# Substitutions in a minibinder against a bacterial DUF1659 protein

The target is a bacterial protein containing a DUF1659 domain, and the sequence used may cover only that domain. Its site spans β-strands, a helix and adjoining loops, with hydrophobic side chains set among lysines and arginines. All structures and binding effects described here are computed by a predictive model, not measured.

Target sequence: MALMTQRINSTLKLDFETGVDELGQPVYKTKSFRNVRTEATAEALYAVAEKLESLQQYPLYEVTRDDESSIVHIQD

Starting binder, 85 residues: DVLDDFNASDDLAEALLLRIRSAIRRLRSGGSVSVSERTHRIASELFKIFERDFADVSPDELRRIRRALRRFRRAIREARRAQRQ

The two are predicted to dock like this:
């Protein structure tokens, strides 16, 4: 009897810097895309994020991968 | 706002489709042809990635994006032709 973790969902999160507040602090807007394949590599995610940055006007501040995993029992 | 068009959906394929449609509208409203050519190239590169394995995209969504890219290319060609005249 063994336990495994299995990634079941991946979300690509992009933080764009959209302005600066009255105190000089950056203001960010987060865009999330929930239909990313769990097998996507960090390199592929970042390449896509850079292309997405190029398709809109705000600079990309941060790229995050948010994953959901299940913990399952495996029997023979 | 370009960001709003792009960021209206948390589905990657739908977001790309909406962005292409917005780009066509901007070109038809007097937008830059050279900016549109760059946008079309980047959108086409994204579409190729989606086609392969990056995201769970339905065949219907892929067909819609492909059609939108072809409409965008035609609009760019028409805009270039008008500039030369």
């Amino acid at each position: 009897m063994a336990l495994m973790t299995q990634r079941i969902n991946s979300t690509l999160k992009l933080d764009f810097e959209t302005g600066v507040d009255e105190l000089g602090q950056p203001v960010y807007k987060t865009k999330s895309f929930r239909n990313v394949r769990t097998e996507a590599t960090a390199e592929a995610l970042y390449a896509v994020a850079e292309k997405l940055e190029s398709l809109q006007q705000y600079p990309l501040y941060e790229v995050t991968r948010d994953d959901e995993s299940s913990i399952v029992h495996i029997q023979d | 706002d370009v960001l709003d068009d792009f960021n209206a959906s948390d589905d990657l394929a739908e977001a790309l489709l909406l962005r292409i449609r917005s780009a066509i509208r901007r070109l038809r409203s007097g937008g830059s042809v050279s900016v549109s050519e760059r946008t079309h190239r980047i959108a086409s590169e994204l579409f190729k990635i989606f086609e392969r394995d990056f995201a769970d995209v339905s065949p219907d969504e892929l067909r819609r994006i492909r059609r939108a890219l072809r409409r965008f290319r035609r609009a760019i060609r028409e805009a270039r032709r008008a500039q030369r005249q």

The helical binder initially meets the target's F16, K29 and Y58 with its first helix, the target's F33 with its second, and the target helix around V48 and K51 with its third. Each mutant is compared with the parent sequence, the best design up to that point. Substitutions always refer to the binder.

## 1. F6M/L12M

With F6M/L12M, the modelled interface deteriorates. In the first helix, M6 keeps the contact with target L52 and adds target Q56 and a backbone hydrogen bond to target K31. M12 still meets target F33, but binder D10 stops resting against target R34. Flexible methionines may fill this hydrophobic surface less firmly than the residues they replace.

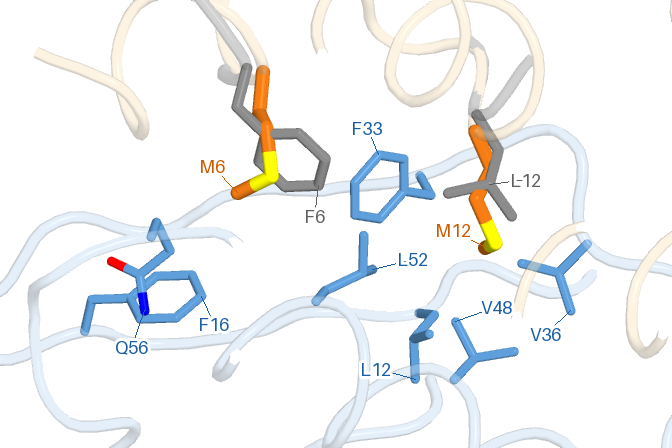
L12M and F6M near target F33, L52 and Q56, with old side chains gray, new ones orange and target residues blue. These views use one predicted model apiece and draw its polar contacts as dashes; the text counts only contacts that most of the models share.

## 2. D4E/L12Q/R19Y

D4E/L12Q/R19Y ranks far lower, and the model cannot place the binder reliably. In the parent sequence, D4 forms a salt bridge with target K29, L12 lies against target F33, and R19 hydrogen-bonds to the backbone of target L55. A polar glutamine beside F33 is one plausible cause among these changes.

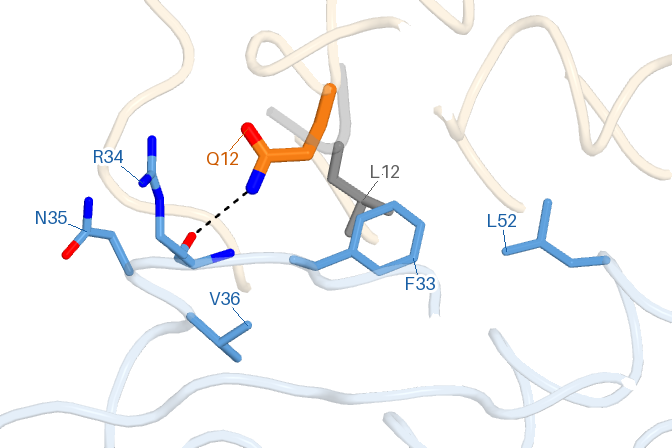
L12Q with target F33, V36 and L52.

## 3. A8S/I42Y/A55L

A8S/I42Y/A55L is computed to be unfavorable. Position 8 makes no lasting contact either way, while L55 in the binder gains target V36 and a backbone hydrogen bond to target R37. In the third helix, Y42 retains target S54 and L55 but loses target K51, as does binder I49. Tyrosine may fit this helix face less well than isoleucine.

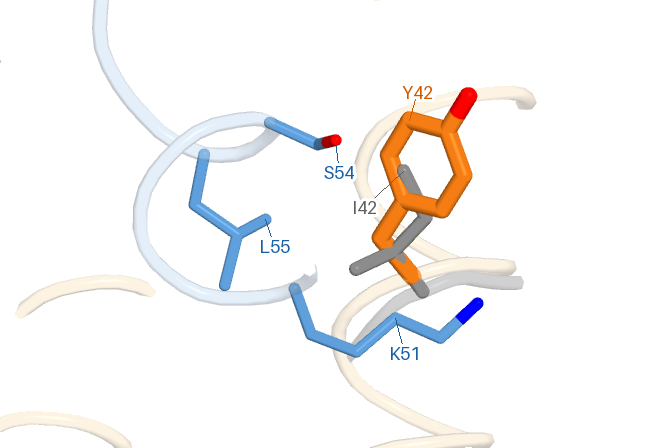
I42Y with target K51, S54 and L55.

## 4. D53L/A55G/E61Q

The modelled interface improves with D53L/A55G/E61Q, which becomes the parent sequence. D53 offered only a backbone hydrogen bond to target R37; L53 pairs backbones with R37 and also covers target A40 and A44, a nonpolar patch that should suit leucine better than aspartate. A55 only grazed R37, whereas G55 forms a backbone hydrogen bond with target N35. Q61, like E61, makes no lasting contact.

Nearby, binder E51 gains a backbone bond to R37, and binder F54 exchanges target L45 and V48 for F33. The gain cannot be assigned to any one substitution.

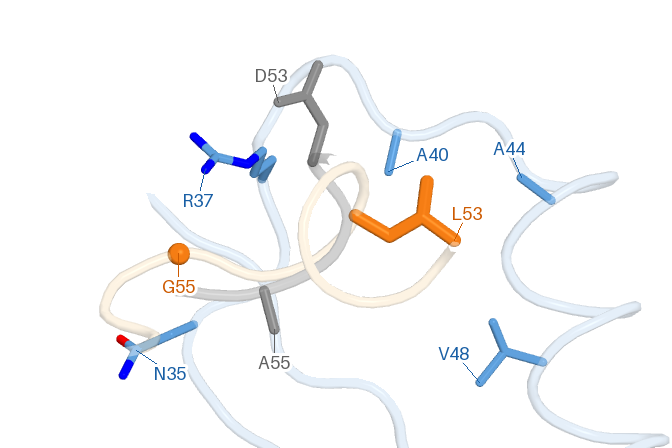
D53L and A55G near target N35, R37, A40 and A44, with the old binder laid onto the new pose.

## 5. D5G/F6H/S9F

By the model, D5G/F6H/S9F is far less likely to bind, and no dependable complex emerges. D5 had no lasting contact, F6 lay against target K31 and Q56, and both F6 and S9 made backbone hydrogen bonds to K31. Glycine may loosen the first helix, histidine is more polar than phenylalanine, and F9 may crowd the loop.

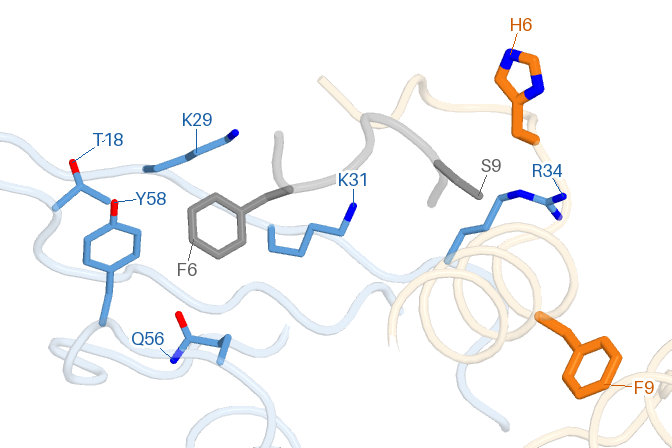
F6H and S9F near target K29, K31 and Q56, with the mutant laid onto the parent's pose.

## 6. L12F/F54Y

A large deterioration of the modelled interface follows L12F/F54Y. F12 keeps target F33 but loses target L52. Y54 leaves target L12 and F33, retains V36, meets N35 and hydrogen-bonds to the R34 backbone. The binder moves, gaining a salt bridge from D4 to target K31 but losing the bond from R19 to target L55. Both larger side chains may fit poorly around F33.

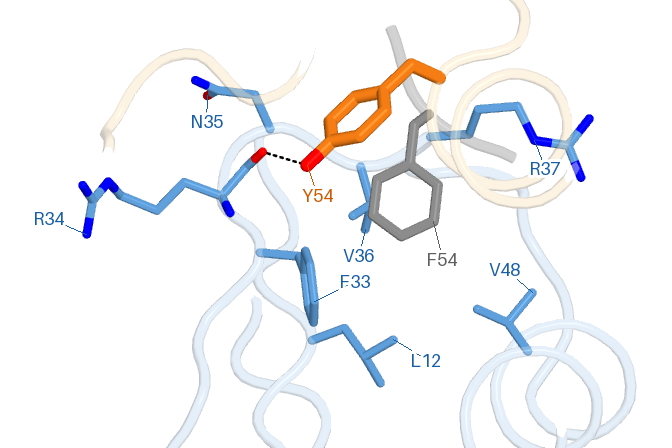
F54Y with target F33, R34, N35 and V36.

## 7. S9E/E45D

S9E/E45D ranks lower, although both positions keep their interactions: E9 has the backbone hydrogen bond to target K31, and D45 the salt bridge with target K51. Elsewhere, binder L3 loses target K29 and binder I42 loses target S54. The shorter acid may pull the third helix slightly out of place, but the contacts give no clear cause.

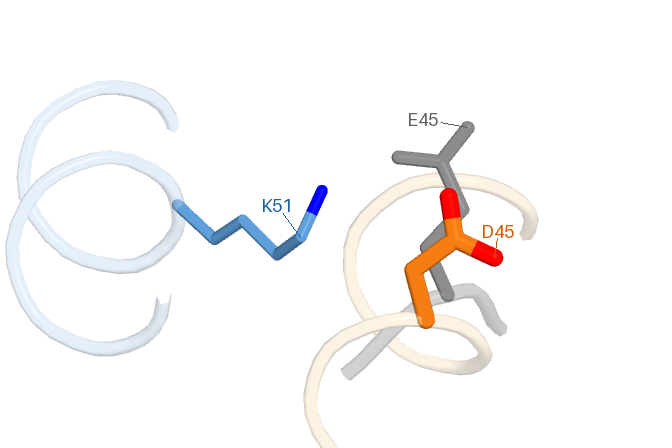
E45D with target K51.

## 8. L12Q/I42E

L12Q/I42E is computed to be strongly unfavorable and leaves the binder's position uncertain. L12 had covered target F33 and L52, while I42 lay across target K51, S54 and L55. Putting polar groups at both largely hydrophobic contacts probably outweighs any attraction between E42 and K51.

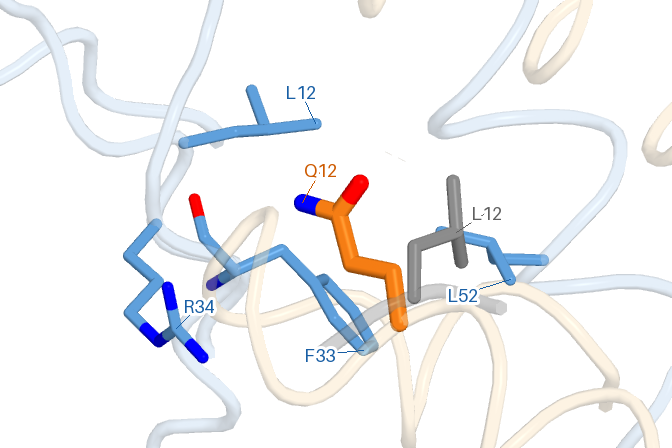
L12Q near target F33 and L52, with the mutant laid onto the parent's pose.

## 9. F6M/R52I/G55S

The model ranks F6M/R52I/G55S far lower and finds no convincing arrangement. The mutant removes the aromatic ring beside target K31 and Q56, an arginine that only brushed target R37, and the glycine paired with target N35. F6M also appeared in mutant 1, which suggests a preference for phenylalanine without isolating it.

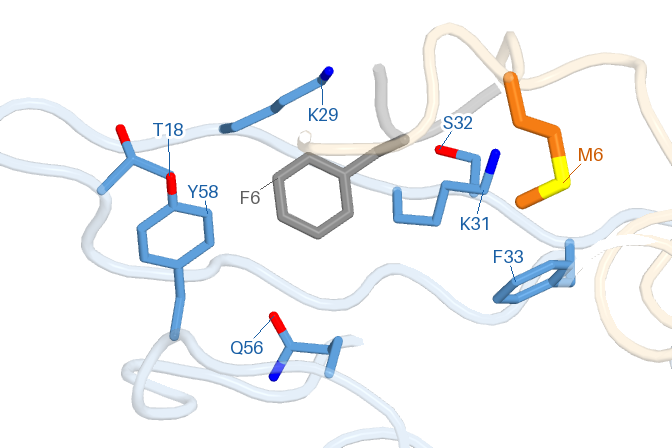
F6M near target K31, F33 and Q56, with the mutant laid onto the parent's pose.

## 10. D11E/G55E

With D11E/G55E, binding is predicted to be much less likely, and the complex is poorly defined. D11 had only a marginal contact with target F33, and G55 bonded to target N35 through its backbone. Glutamate at 55 might be expected to suit nearby target R37, so these contacts do not explain the result.

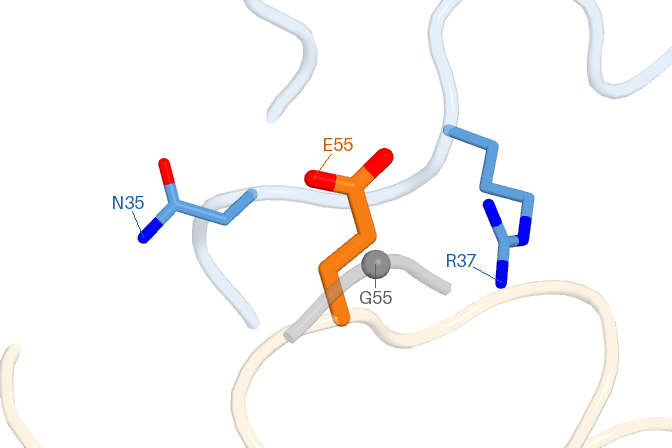
G55E with target N35 and R37.

## 11. E51D/G55Q

E51D/G55Q is computed to be favorable and is carried forward as the parent sequence. D51 preserves the backbone hydrogen bond to target R37. Q55 keeps the backbone pairing with target N35 and lays its side chain against N35 and R37, while binder F54 gains a backbone bond to R37. A long, neutral polar side chain plausibly covers surface that glycine leaves bare, though E51D may also contribute.

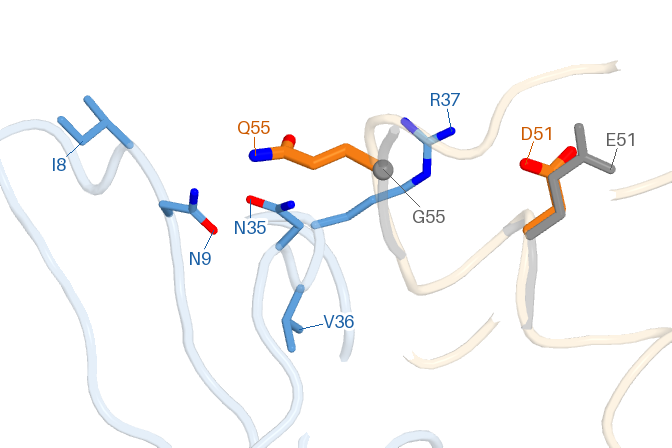
G55Q and E51D with target N35, V36 and R37.

## 12. R38M/Q55G

R38M/Q55G ranks far lower, with no trustworthy placement of the binder. Methionine cannot reproduce the hydrogen bond from R38, in the third helix, to the backbone of target S54, and glycine gives up the side-chain contacts with target N35 and R37. An earlier parent sequence accommodated G55, so suspicion falls on R38M or on the combination, now including D51.

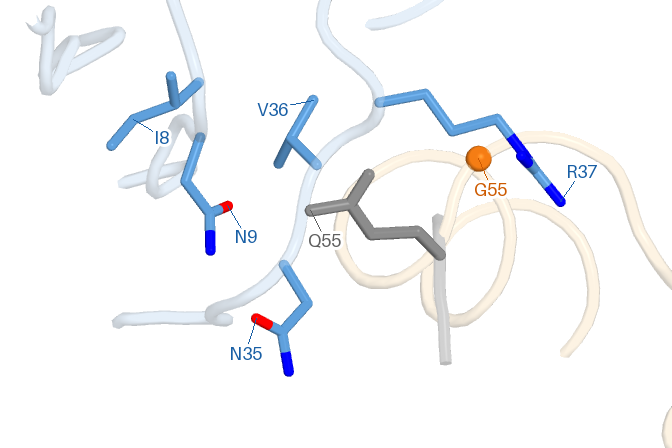
Q55G near target N35 and R37, with the mutant laid onto the parent's pose.

## 13. L3Y/F54Y

The modelled interface deteriorates with L3Y/F54Y. Y3 keeps the leucine's contacts with target F16, K29, Q56 and Y58 and adds a backbone hydrogen bond to Q57, but binder D4 loses its salt bridge with K29. Y54 stays against target F33 and V36 and gains N35, yet loses its backbone bond to R37. As in mutant 6, the hydroxyl may draw this ring toward the polar strand edge.

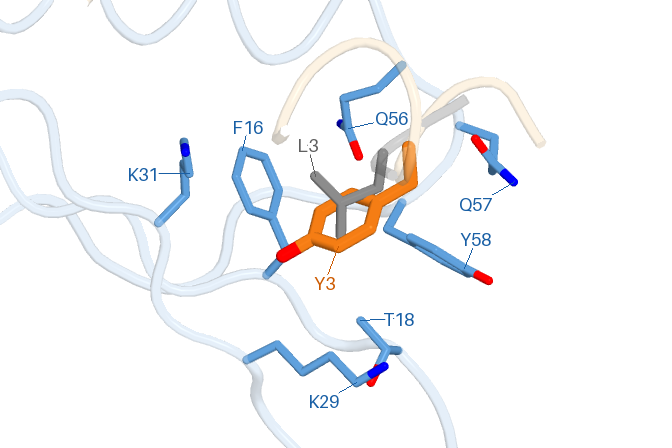
L3Y with target F16, K29, Q56, Q57 and Y58.

## 14. L3P/R52I

For L3P/R52I, the computed effect is strongly unfavorable. P3 retains only target Y58, giving up F16, K29 and Q56, and the salt bridge from binder D4 to K29 disappears. I52 keeps the arginine's backbone hydrogen bond to target R37. The larger contact loss is at position 3, where proline probably lacks the reach and may distort the helix.

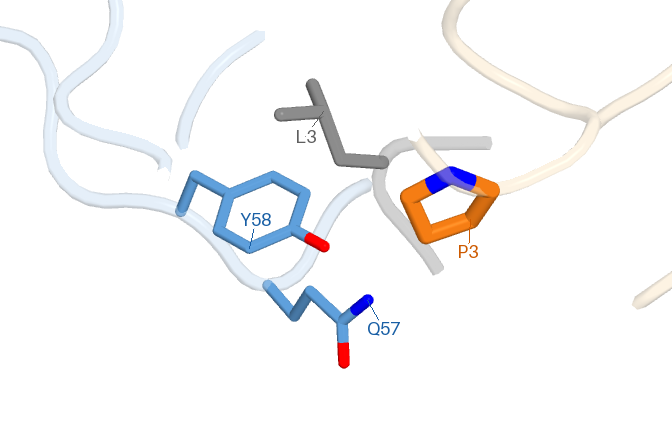
L3P near target Q57 and Y58, with the old binder laid onto the new pose.

## 15. L3I/R38K

L3I/R38K leaves the modelled interface about as good as before, and the parent sequence is retained. I3 holds target F16 and Y58, exchanges K29 and Q56 for K31, and makes a backbone hydrogen bond to Q57. K38 loses the bond to target S54, so that bond appears dispensable here. If R38M contributed to the result for mutant 12, lost charge or polarity is a likelier reason.

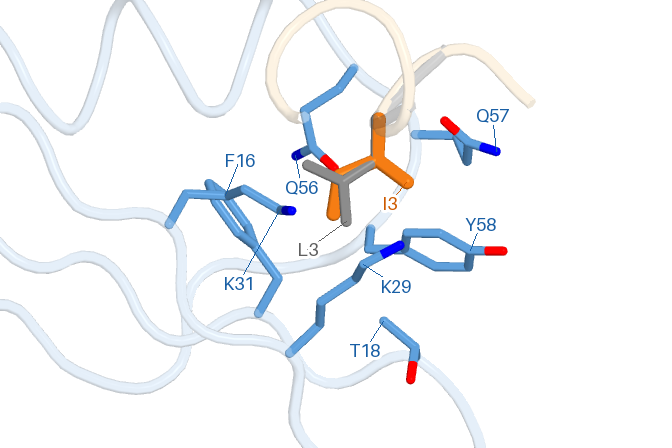
L3I with target F16, K31, Q57 and Y58.

## 16. D4E/L53W

D4E/L53W makes binding far less likely, by the model. E4 fails to keep the salt bridge with target K29, and binder L3 loses K29 too. W53 retains the backbone pairing with target R37 and the contacts with A40 and A44, and spreads onto R37 and E39, but binder F54 loses its backbone bond to R37. The bulky indole may displace the adjoining loop.

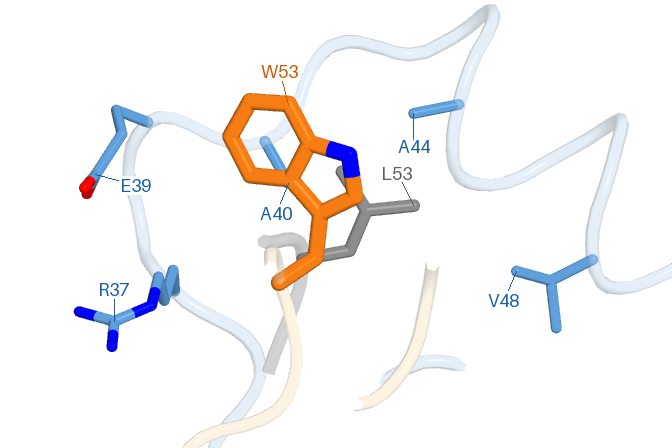
L53W with target R37, E39, A40 and A44.

## 17. L12T/Q55H

The modelled interface deteriorates sharply with L12T/Q55H. T12 still meets target F33 but no longer reaches L52. H55 keeps the glutamine's interactions and adds a hydrogen bond to target N9. The binder nevertheless settles differently, with its V2, L3 and F6 losing target Q56, K29 and L52, respectively. Threonine may be too small and polar to anchor the second helix.

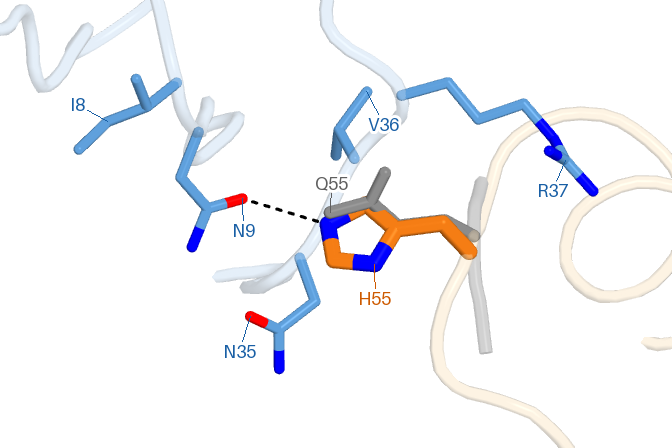
Q55H with target N9, N35 and R37.

## 18. N7L/F54D

N7L/F54D ranks far lower, and the model settles on no reliable complex. N7 had only glancing contact with target K29 and K31, whereas F54 lay against target F33 and V36. Placing a carboxylate on that hydrophobic surface is the more likely cause.

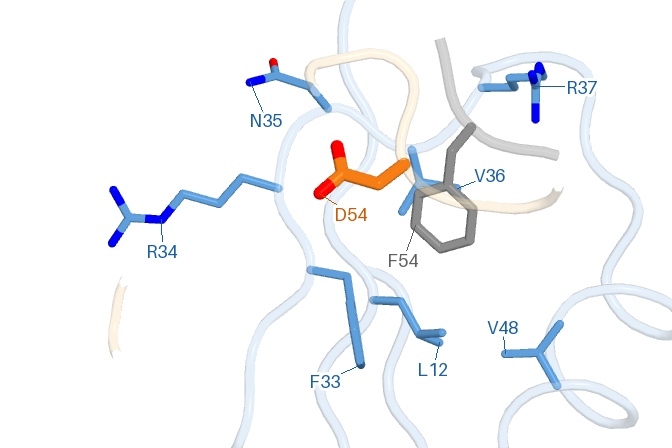
F54D with target L12, F33, V36 and V48.

## 19. R52E/F54I

R52E/F54I is computed to be highly unfavorable. E52 loses the backbone hydrogen bond to target R37 and only skims R37 and A40, despite its complementary charge. I54 keeps its backbone bond to R37 but loses target F33 and V36, while binder L53 slips from target A40 and A44 toward V48. Hydrophobicity alone seems insufficient at 54 without the reach of the ring.

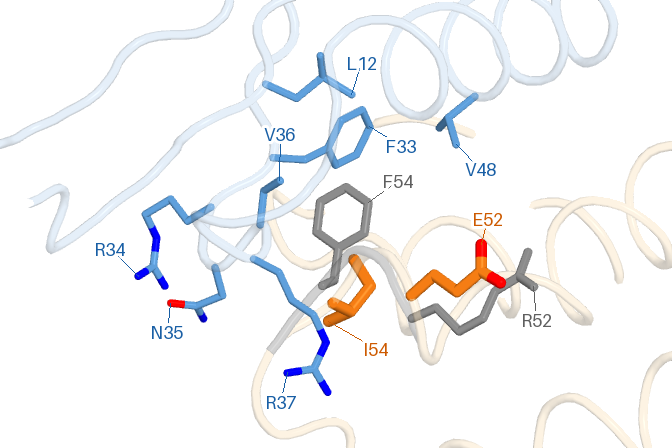
F54I and R52E with target F33, V36 and R37.

## The resulting design

The best design is mutant 11, which differs from the start by E51D/D53L/A55Q/E61Q. It ranks far higher than the starting binder, and its interface is predicted with confidence.

Final sequence: DVLDDFNASDDLAEALLLRIRSAIRRLRSGGSVSVSERTHRIASELFKIFDRLFQDVSPDQLRRIRRALRRFRRAIREARRAQRQ

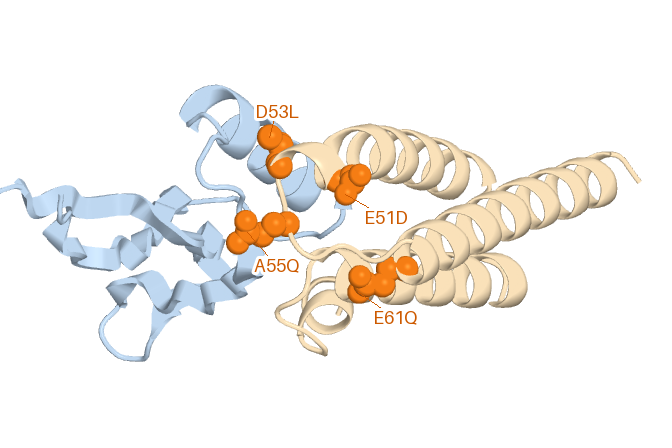
The whole final complex, with the target pale blue, the binder pale orange and side chains that differ from the start as orange spheres.

## What the predictions favor

Because every mutant combines substitutions, these preferences are inferences. The predictions favor closely fitted hydrophobic side chains on the binder: leucine or isoleucine at 3 against target F16 and Y58, phenylalanine at 6 against target K31, L52 and Q56, and leucine at 12 against target F33 and L52. Binder I42, L46 and I49 cover the target helix, and acids at binder 4, 10 and 45 pair with target K29, R34 and K51.

Both predicted gains involve binder residues 51 to 55, whose backbone hydrogen-bonds to target N35 and R37. This stretch does best with leucine at 53 over target A40 and A44, phenylalanine at 54 over target F33 and V36, and glutamine at 55 along target N35 and R37.

The model disfavors mutants with polar or charged residues at 12, 42 or 54, proline at 3, or extra bulk at 12, 53 or 54. Additional hydrogen bonds or contacts do not appear to compensate when the existing hydrophobic fit is disturbed.